The target is a PqqD family protein from Ornithinimicrobium cryptoxanthini.

Target sequence: MTTRYQRPDHLGLIEMDGEADTWPSAYLAILPAGPIHTLDPTGYLIWCTAVDVGEETEVIAEVCVITGETAGHIGADVTAFLGELVRMGLLKAGPES

Starting nanobody, numbered sequentially along the chain: QVQLVESGGGLVQAGGSLRLSCAASGFTFKDYSIAWYRQAPGKEREWVAAISRGGSPTKYADSVKGRFTISRDNAKNTVYLQMNSLKPEDTAVYYCYVYIKESYWGQGTQVTVSA

This is the structural model for those sequences.
């Protein structure tokens, strides 16, 4: 059973400029009055891949391609963080199966 | 058939530059992130750099930051690795890599950096 992720409606997002060779950070909030969340470069990478590819297994694979990490080492942590993003309202989750 | 074909390797003096290319075919190139790996004799394959499907952001191993630049041209289905300020420790076979339900590797291109 796999989860599919999508960008929520009414999400505001501001990428923060970073140094060359680094993934950016971002501020995110559900508009008009939701709390502002800050994602560091790793968190924002995971968020971007979730929105781009959607399906959780593919998100883990994509994070591995971009970071050089292996699914065995980071897969559970990525899944847990995706759940945190859903809990904070920064992603929508739905069934894939 | 997914294919990745690296080119641009060769022999270069320390401090020199090379530009590697990875020509891709058999899949929708713009939809996938691409990485470069390298493998020196007797060592395990090492991740070097990656570029997201959108072309930005990019990410680099600490050992190559500031010297190597990864880029992509989606119109040509090609990923590049510009390697500047080359060192003897950069000597390796360089592979491009994509994951499409499973791992796909190119055949590799040899880079040799002489002192």
């Amino acid at each position: 059973m796999t989860t599919r992720y999508q960008r929520p409606d009414h999400l505001g997002l501001i990428e923060m400029d970073g140094e060359a060779d680094t993934w950016p950070s971002a501020y995110l909030a559900i508009l008009p009055a939701g709390p502002i969340h800050t994602l560091d470069p790793t968190g924002y990478l995971i968020w971007c891949t979730a929105v781009d590819v959607g399906e959780e297994t593919e998100v883990i694979a994509e994070v591995c391609v971009i970071t050089g990490e292996t699914a065995g080492h980071i897969g559970a942590d990525v899944t847990a963080f995706l759940g945190e993003l859903v809990r904070m309202g920064l992603l929508k989750a739905g069934p894939e199966s | 058939q997914v294919q990745l074909v690296e080119s641009g390797g060769g022999l270069v003096q320390a401090g020199g530059s090379l530009r590697l290319s990875c020509a891709a075919s058999g899949f929708t190139f713009k939809d996938y992130s691409i990485a470069w790996y390298r493998q020196a004799p007797g060592k395990e394959r090492e991740w070097v750099a990656a570029i997201s499907r959108g072309g930005s952001p990019t990410k680099y191993a600490d050992s190559v930051k500031g010297r190597f630049t990864i880029s992509r041209d989606n119109a040509k289905n090609t990923v590049y690795l510009q390697m500047n300020s080359l060192k003897p420790e950069d000597t390796a076979v360089y592979y491009c890599y994509v994951y499409i339900k499973e791992s796909y590797w190119g055949q590799g291109t040899q880079v040799t950096v002489s002192a």

All structures and binding outcomes here are computed predictions, and none has been checked by experiment.

## Design 1: Y99W

Y99, in the binder's CDR3, rests against target A61. Replacing it with tryptophan is predicted to leave binding about the same, so the starting design remains the current lead. The larger ring keeps A61 and also reaches target E58, with no evident benefit.

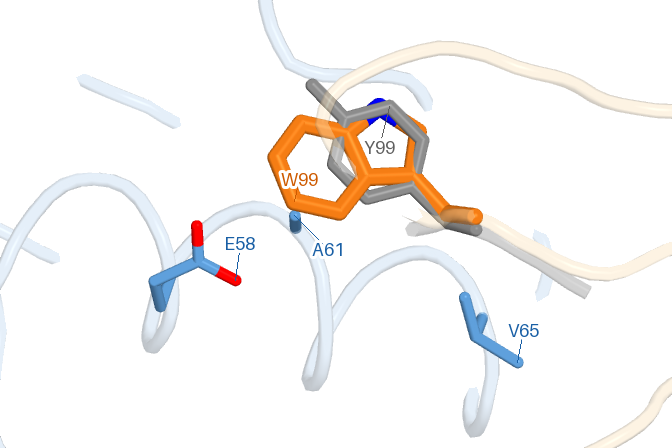
Y99W beside target E58, A61 and V65, with the old side chain gray, the new one orange and target residues blue. The close-ups each come from a single predicted structure, whose polar contacts are dashed; some don't hold up in repeat predictions, and the text doesn't count them.

## Design 2: S52E and Y97E

Binder S52 in CDR2 grazes target W23 and I66, while Y97 in CDR3 brushes target V65. Changing both to glutamate is expected to hurt greatly, and no reliable pose emerges. Placing charges against nonpolar side chains is probably costly, though either mutation could be responsible.

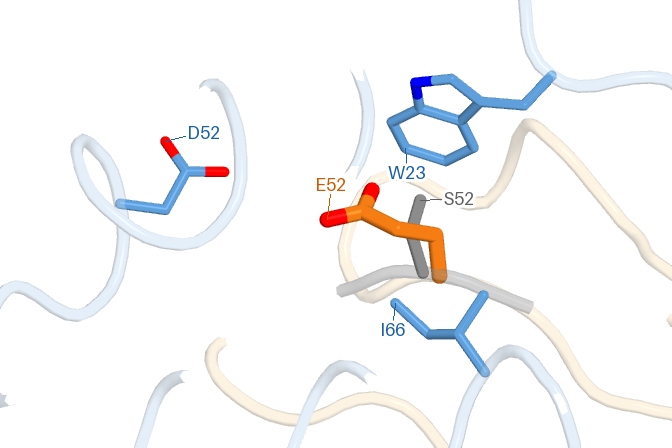
S52E with target W23, D52 and I66.

## Design 3: S33E

In CDR1, binder S33 forms a hydrogen bond with target E62. A glutamate here is predicted to impair binding severely. The complex cannot be modelled with confidence, plausibly because a longer, negative side chain crowds and repels the carboxylate of E62.

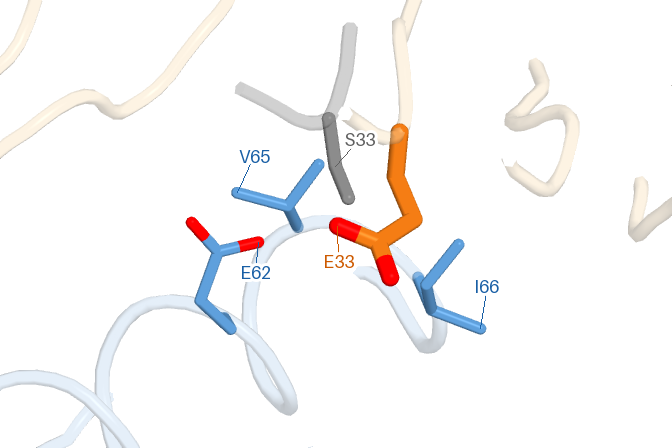
S33E near target E62, V65 and I66.

## Design 4: Y97G and Y99W

These CDR3 mutations replace the tyrosines that skim target V65 and lie against A61, respectively. Together they are expected to hurt badly, leaving the pose uncertain. Since Y99W alone was tolerated, suspicion falls on Y97G, which removes a ring that may support the binder's own structure.

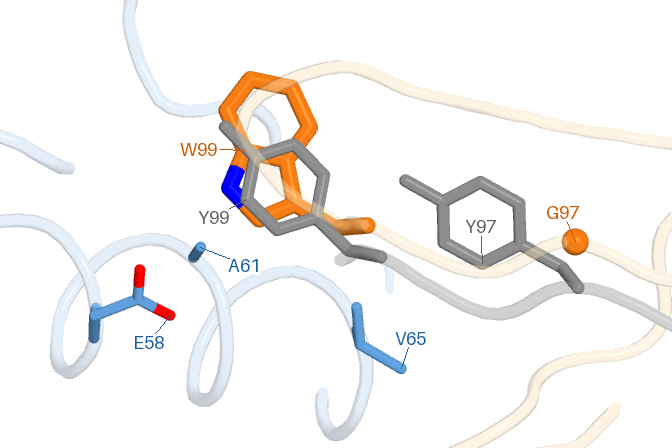
Y97G and Y99W with target E58, A61 and V65.

## Design 5: P57R

P57, in the binder's CDR2, sits against W23 and P24 of a target loop. Arginine is predicted to improve binding, and this design becomes the current lead. R57 gives up P24 but keeps W23 and forms a salt bridge with E15 on a target strand, while binder K59 gains contact with target L45. Arginine likely suits the site because its long chain can lie along a ring and still deliver a charge.

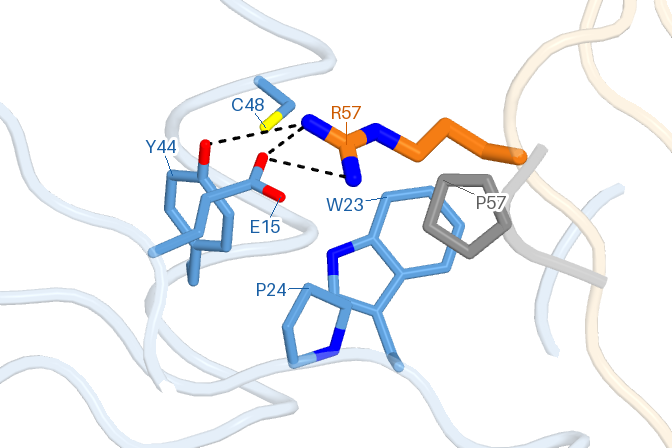
P57R among target E15, W23, P24, Y44 and C48.

## Design 6: S33L

Leucine replaces the binder serine that hydrogen bonds to target E62. The mutation is expected to hurt and is set aside. L33 touches target E62, V65 and I66, but nonpolar bulk beside a carboxylate may cost more than the packing returns.

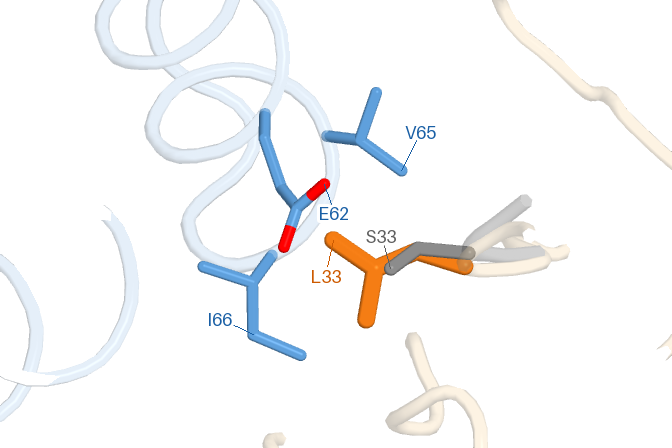
S33L with target E62, V65 and I66.

## Design 7: S33A

Alanine removes only the hydroxyl that binder S33 offers to target E62. Predicted binding is essentially unchanged, and the current lead keeps its serine. A33 nestles against target E62 and V65, suggesting that a small, snug side chain can stand in for the hydrogen bond.

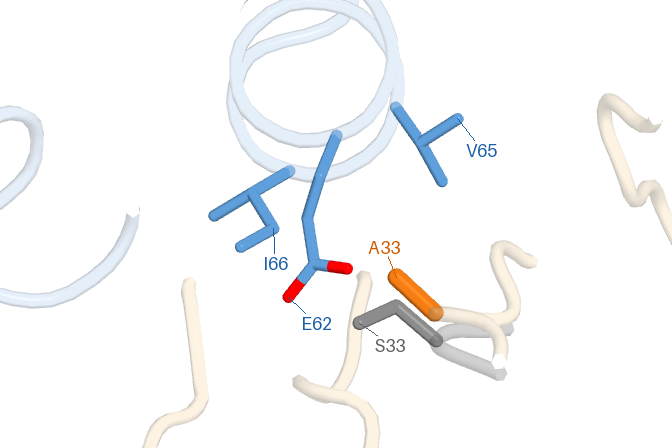
S33A beside target E62, V65 and I66.

## Design 8: R53Y

In the current lead, R53 of CDR2 makes a salt bridge with target E62. Tyrosine is predicted to impair binding. Y53 hydrogen bonds to target D52 and lies against D52, V53 and E62, while binder S33 adds contacts with E62 and V65. However, binder K59 loses target L45, and framework G66 loses its backbone hydrogen bond to target D21. A neutral ring seems a poor substitute for positive charge on this acidic patch.

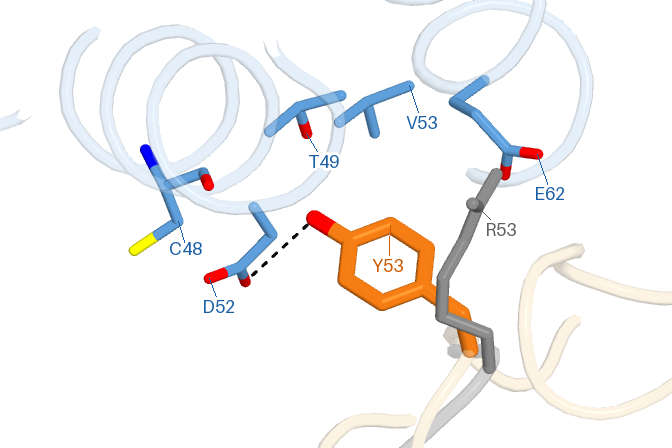
R53Y with target D52, V53 and E62.

## Design 9: R53P

Proline takes the place of the binder arginine paired with target E62. This is expected to hurt. P53 makes only glancing contact with E62, and the missing salt bridge is the simplest explanation, although proline may also constrain the loop.

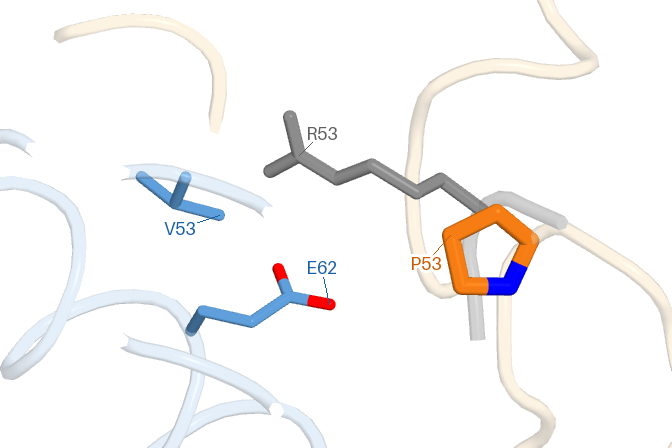
R53P near target V53 and E62.

## Design 10: S33G

Glycine removes the binder side chain that hydrogen bonds to target E62. The change is predicted to impair binding. G33 and R53 now make backbone hydrogen bonds with E62, but R53 loses its salt bridge and binder K59 loses target T67. Because alanine was tolerated, the cause may be lost packing or a looser backbone.

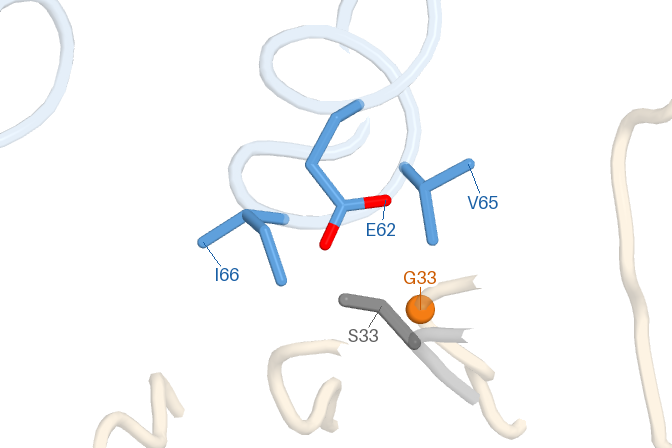
S33G with target E62, V65 and I66.

## Design 11: I34G and R53N

Binder I34 in CDR1 lies at the edge of target V65, and R53 pairs with target E62. Mutating both is expected to hurt greatly. G34 still grazes V65, N53 finds no stable partner, and the binder's K59 and G66 let go of target L45 and D21. Losing the charge probably contributes, and glycine may destabilize the fold, but the effects cannot be separated.

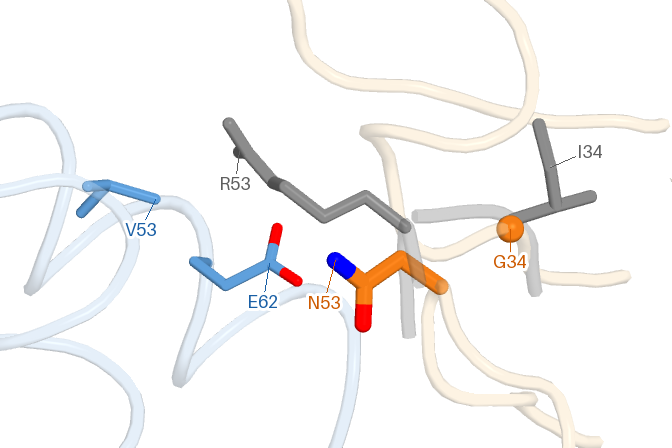
I34G and R53N with target V53 and E62.

## Design 12: R57I

Binder R57 bridges to target E15 and leans on W23. With isoleucine, the prediction is impaired binding, so arginine stays. I57 touches target W23, L45 and I66, while binder K59 loses L45. The added hydrophobic contact apparently cannot replace the salt bridge.

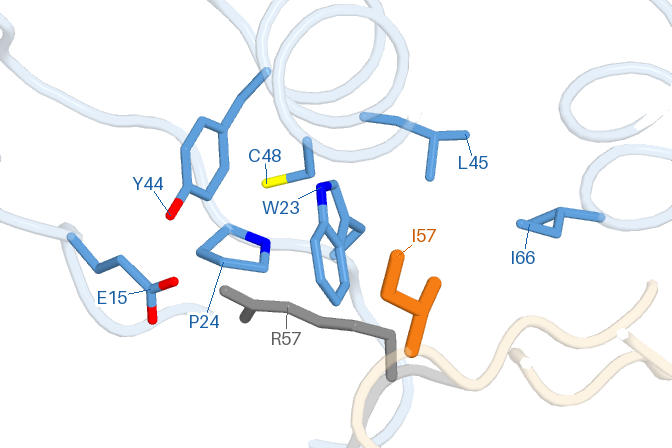
R57I among target E15, W23, L45 and I66.

## Design 13: Y97W

Tryptophan enlarges the CDR3 ring that lightly touches target V65. It is predicted to impair binding severely. W97 packs more fully on V65, so the contacts do not explain the result. Every design replacing this tyrosine has fared badly, hinting at a specific structural role.

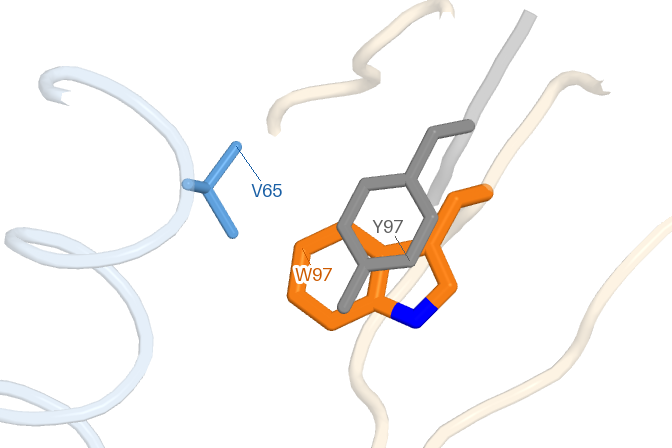
Y97W beside target V65.

## Design 14: S52T

In the current lead, binder S52 only brushes target I66. Threonine is expected to help, and the design takes over as the current lead. T52 packs against both W23 and I66 of the target. Its extra methyl group probably fills a small nonpolar gap while preserving the hydroxyl.

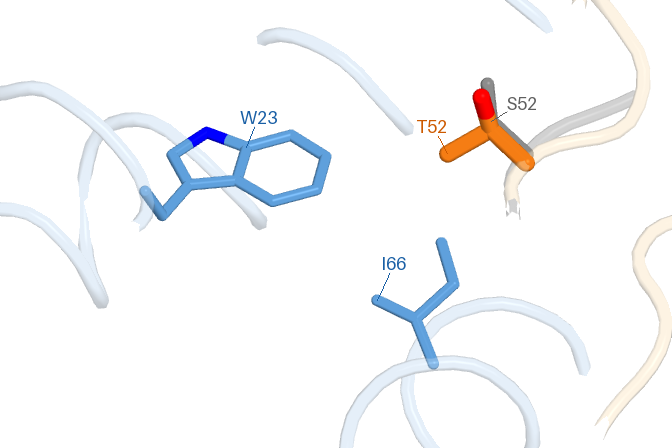
S52T with target W23 and I66.

## Design 15: R53H

Binder R53 now makes its salt bridge with target D52. Substituting histidine is predicted to impair binding. H53 hydrogen bonds to D52, but it is shorter and mostly uncharged at neutral pH. Like the earlier replacements, it suggests that this position needs reach and positive charge.

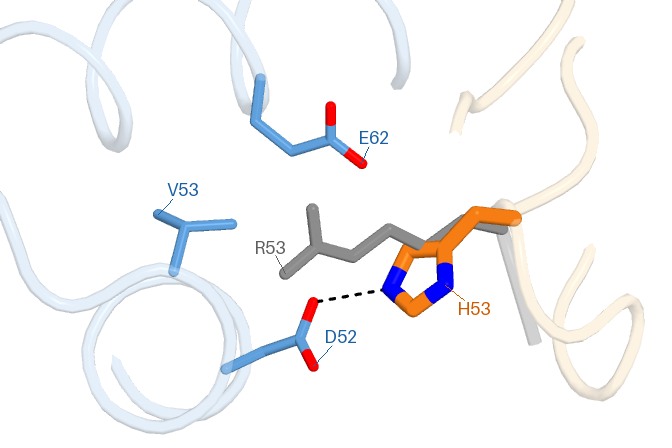
R53H near target D52, V53 and E62.

## Design 16: G55E and S103D

Neither binder G55 in CDR2 nor S103 in CDR3 has a lasting contact with the target. Making both acidic is predicted to improve binding, and the pair is carried forward in the current lead. The new side chains also stay clear of the target, although binder Y97 now packs on target V65. An indirect effect on the loops is possible, but the contacts offer no clear cause, and neither mutation can be credited alone.

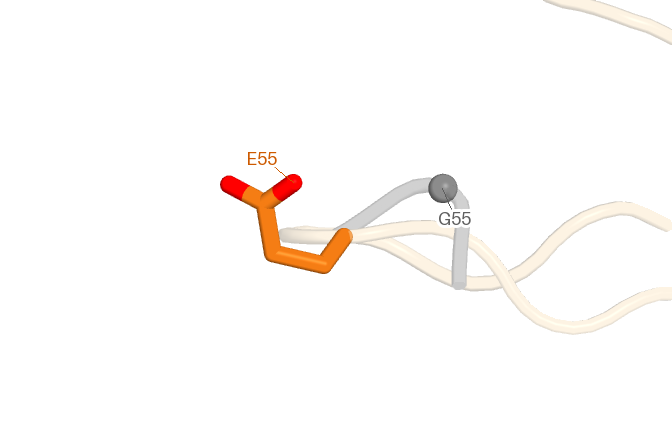
G55E, with the old binder laid onto the new pose and no target residue close enough to draw.

## Design 17: T52W and K59W

In CDR2, T52 contacts target W23 and I66, and K59 lies across target L45, I66 and T67. Tryptophan at both positions is expected to hurt greatly. Both rings touch W23 and I66, W52 reaches target E62, and binder R57 picks up target P24. Yet position 59 loses L45 and T67, and hydrogen bonds disappear between binder R53 and the backbone of target D52, and between binder G66 and target D21. The combined bulk probably shifts the binder out of its fit.

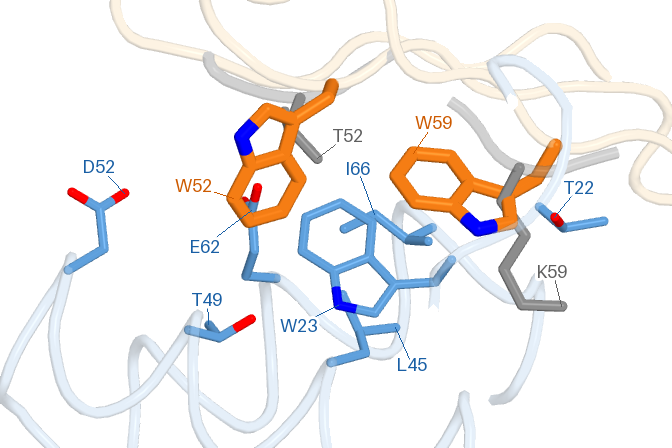
T52W and K59W with target W23, L45, E62 and I66.

## Design 18: S33G

Glycine is tried in the updated lead, where binder S33 still hydrogen bonds to target E62. It is again predicted to impair binding. G33 makes a backbone hydrogen bond with E62 and binder R53 gains target V53, but binder Y97 loses its packing on target V65. The repeated result suggests that a small side chain helps seat this loop.

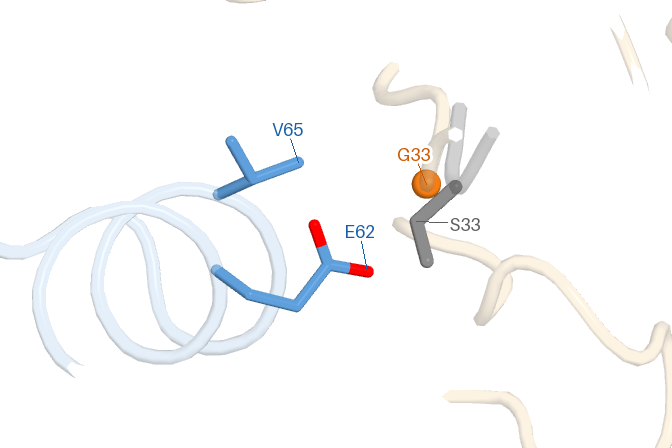
S33G beside target E62 and V65.

## The best design and what the target favors

The best design is design 16, which carries S52T, G55E, P57R and S103D. It has a confidently modelled interface and is predicted to bind far better than the starting nanobody.

Final sequence: QVQLVESGGGLVQAGGSLRLSCAASGFTFKDYSIAWYRQAPGKEREWVAAITRGESRTKYADSVKGRFTISRDNAKNTVYLQMNSLKPEDTAVYYCYVYIKEDYWGQGTQVTVSA

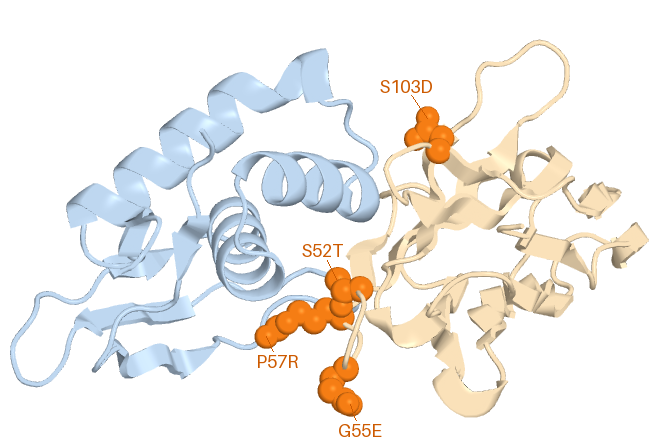
The final complex, with the target pale blue, the binder pale orange and side chains that differ from the start as orange spheres.

The predictions favor a close fit around the target's helical V65, I66 and T67 and the loop residue W23. Binder W47, A50, T52 and K59 surround I66, with W47 also hydrogen bonding to the backbone of V65. In CDR3, tyrosine is preferred at 97, against target V65, while either tyrosine or tryptophan serves at 99, against A61. Framework Y60, K65 and G66 meet target D21.

Around this center, the predictions favor arginines that reach the target's acids: binder R57 for E15, and binder R53 for D52 or E62. Position 33 needs a small side chain, serine or alanine, and position 52 suits threonine. The acidic pair at 55 and 103 is favored without direct contact.

The changes to avoid are glycine, leucine or glutamate at 33, loss of either arginine, replacement of Y97, and paired tryptophans at 52 and 59. Extra contact is not expected to help when it costs a salt bridge or disturbs the existing fit.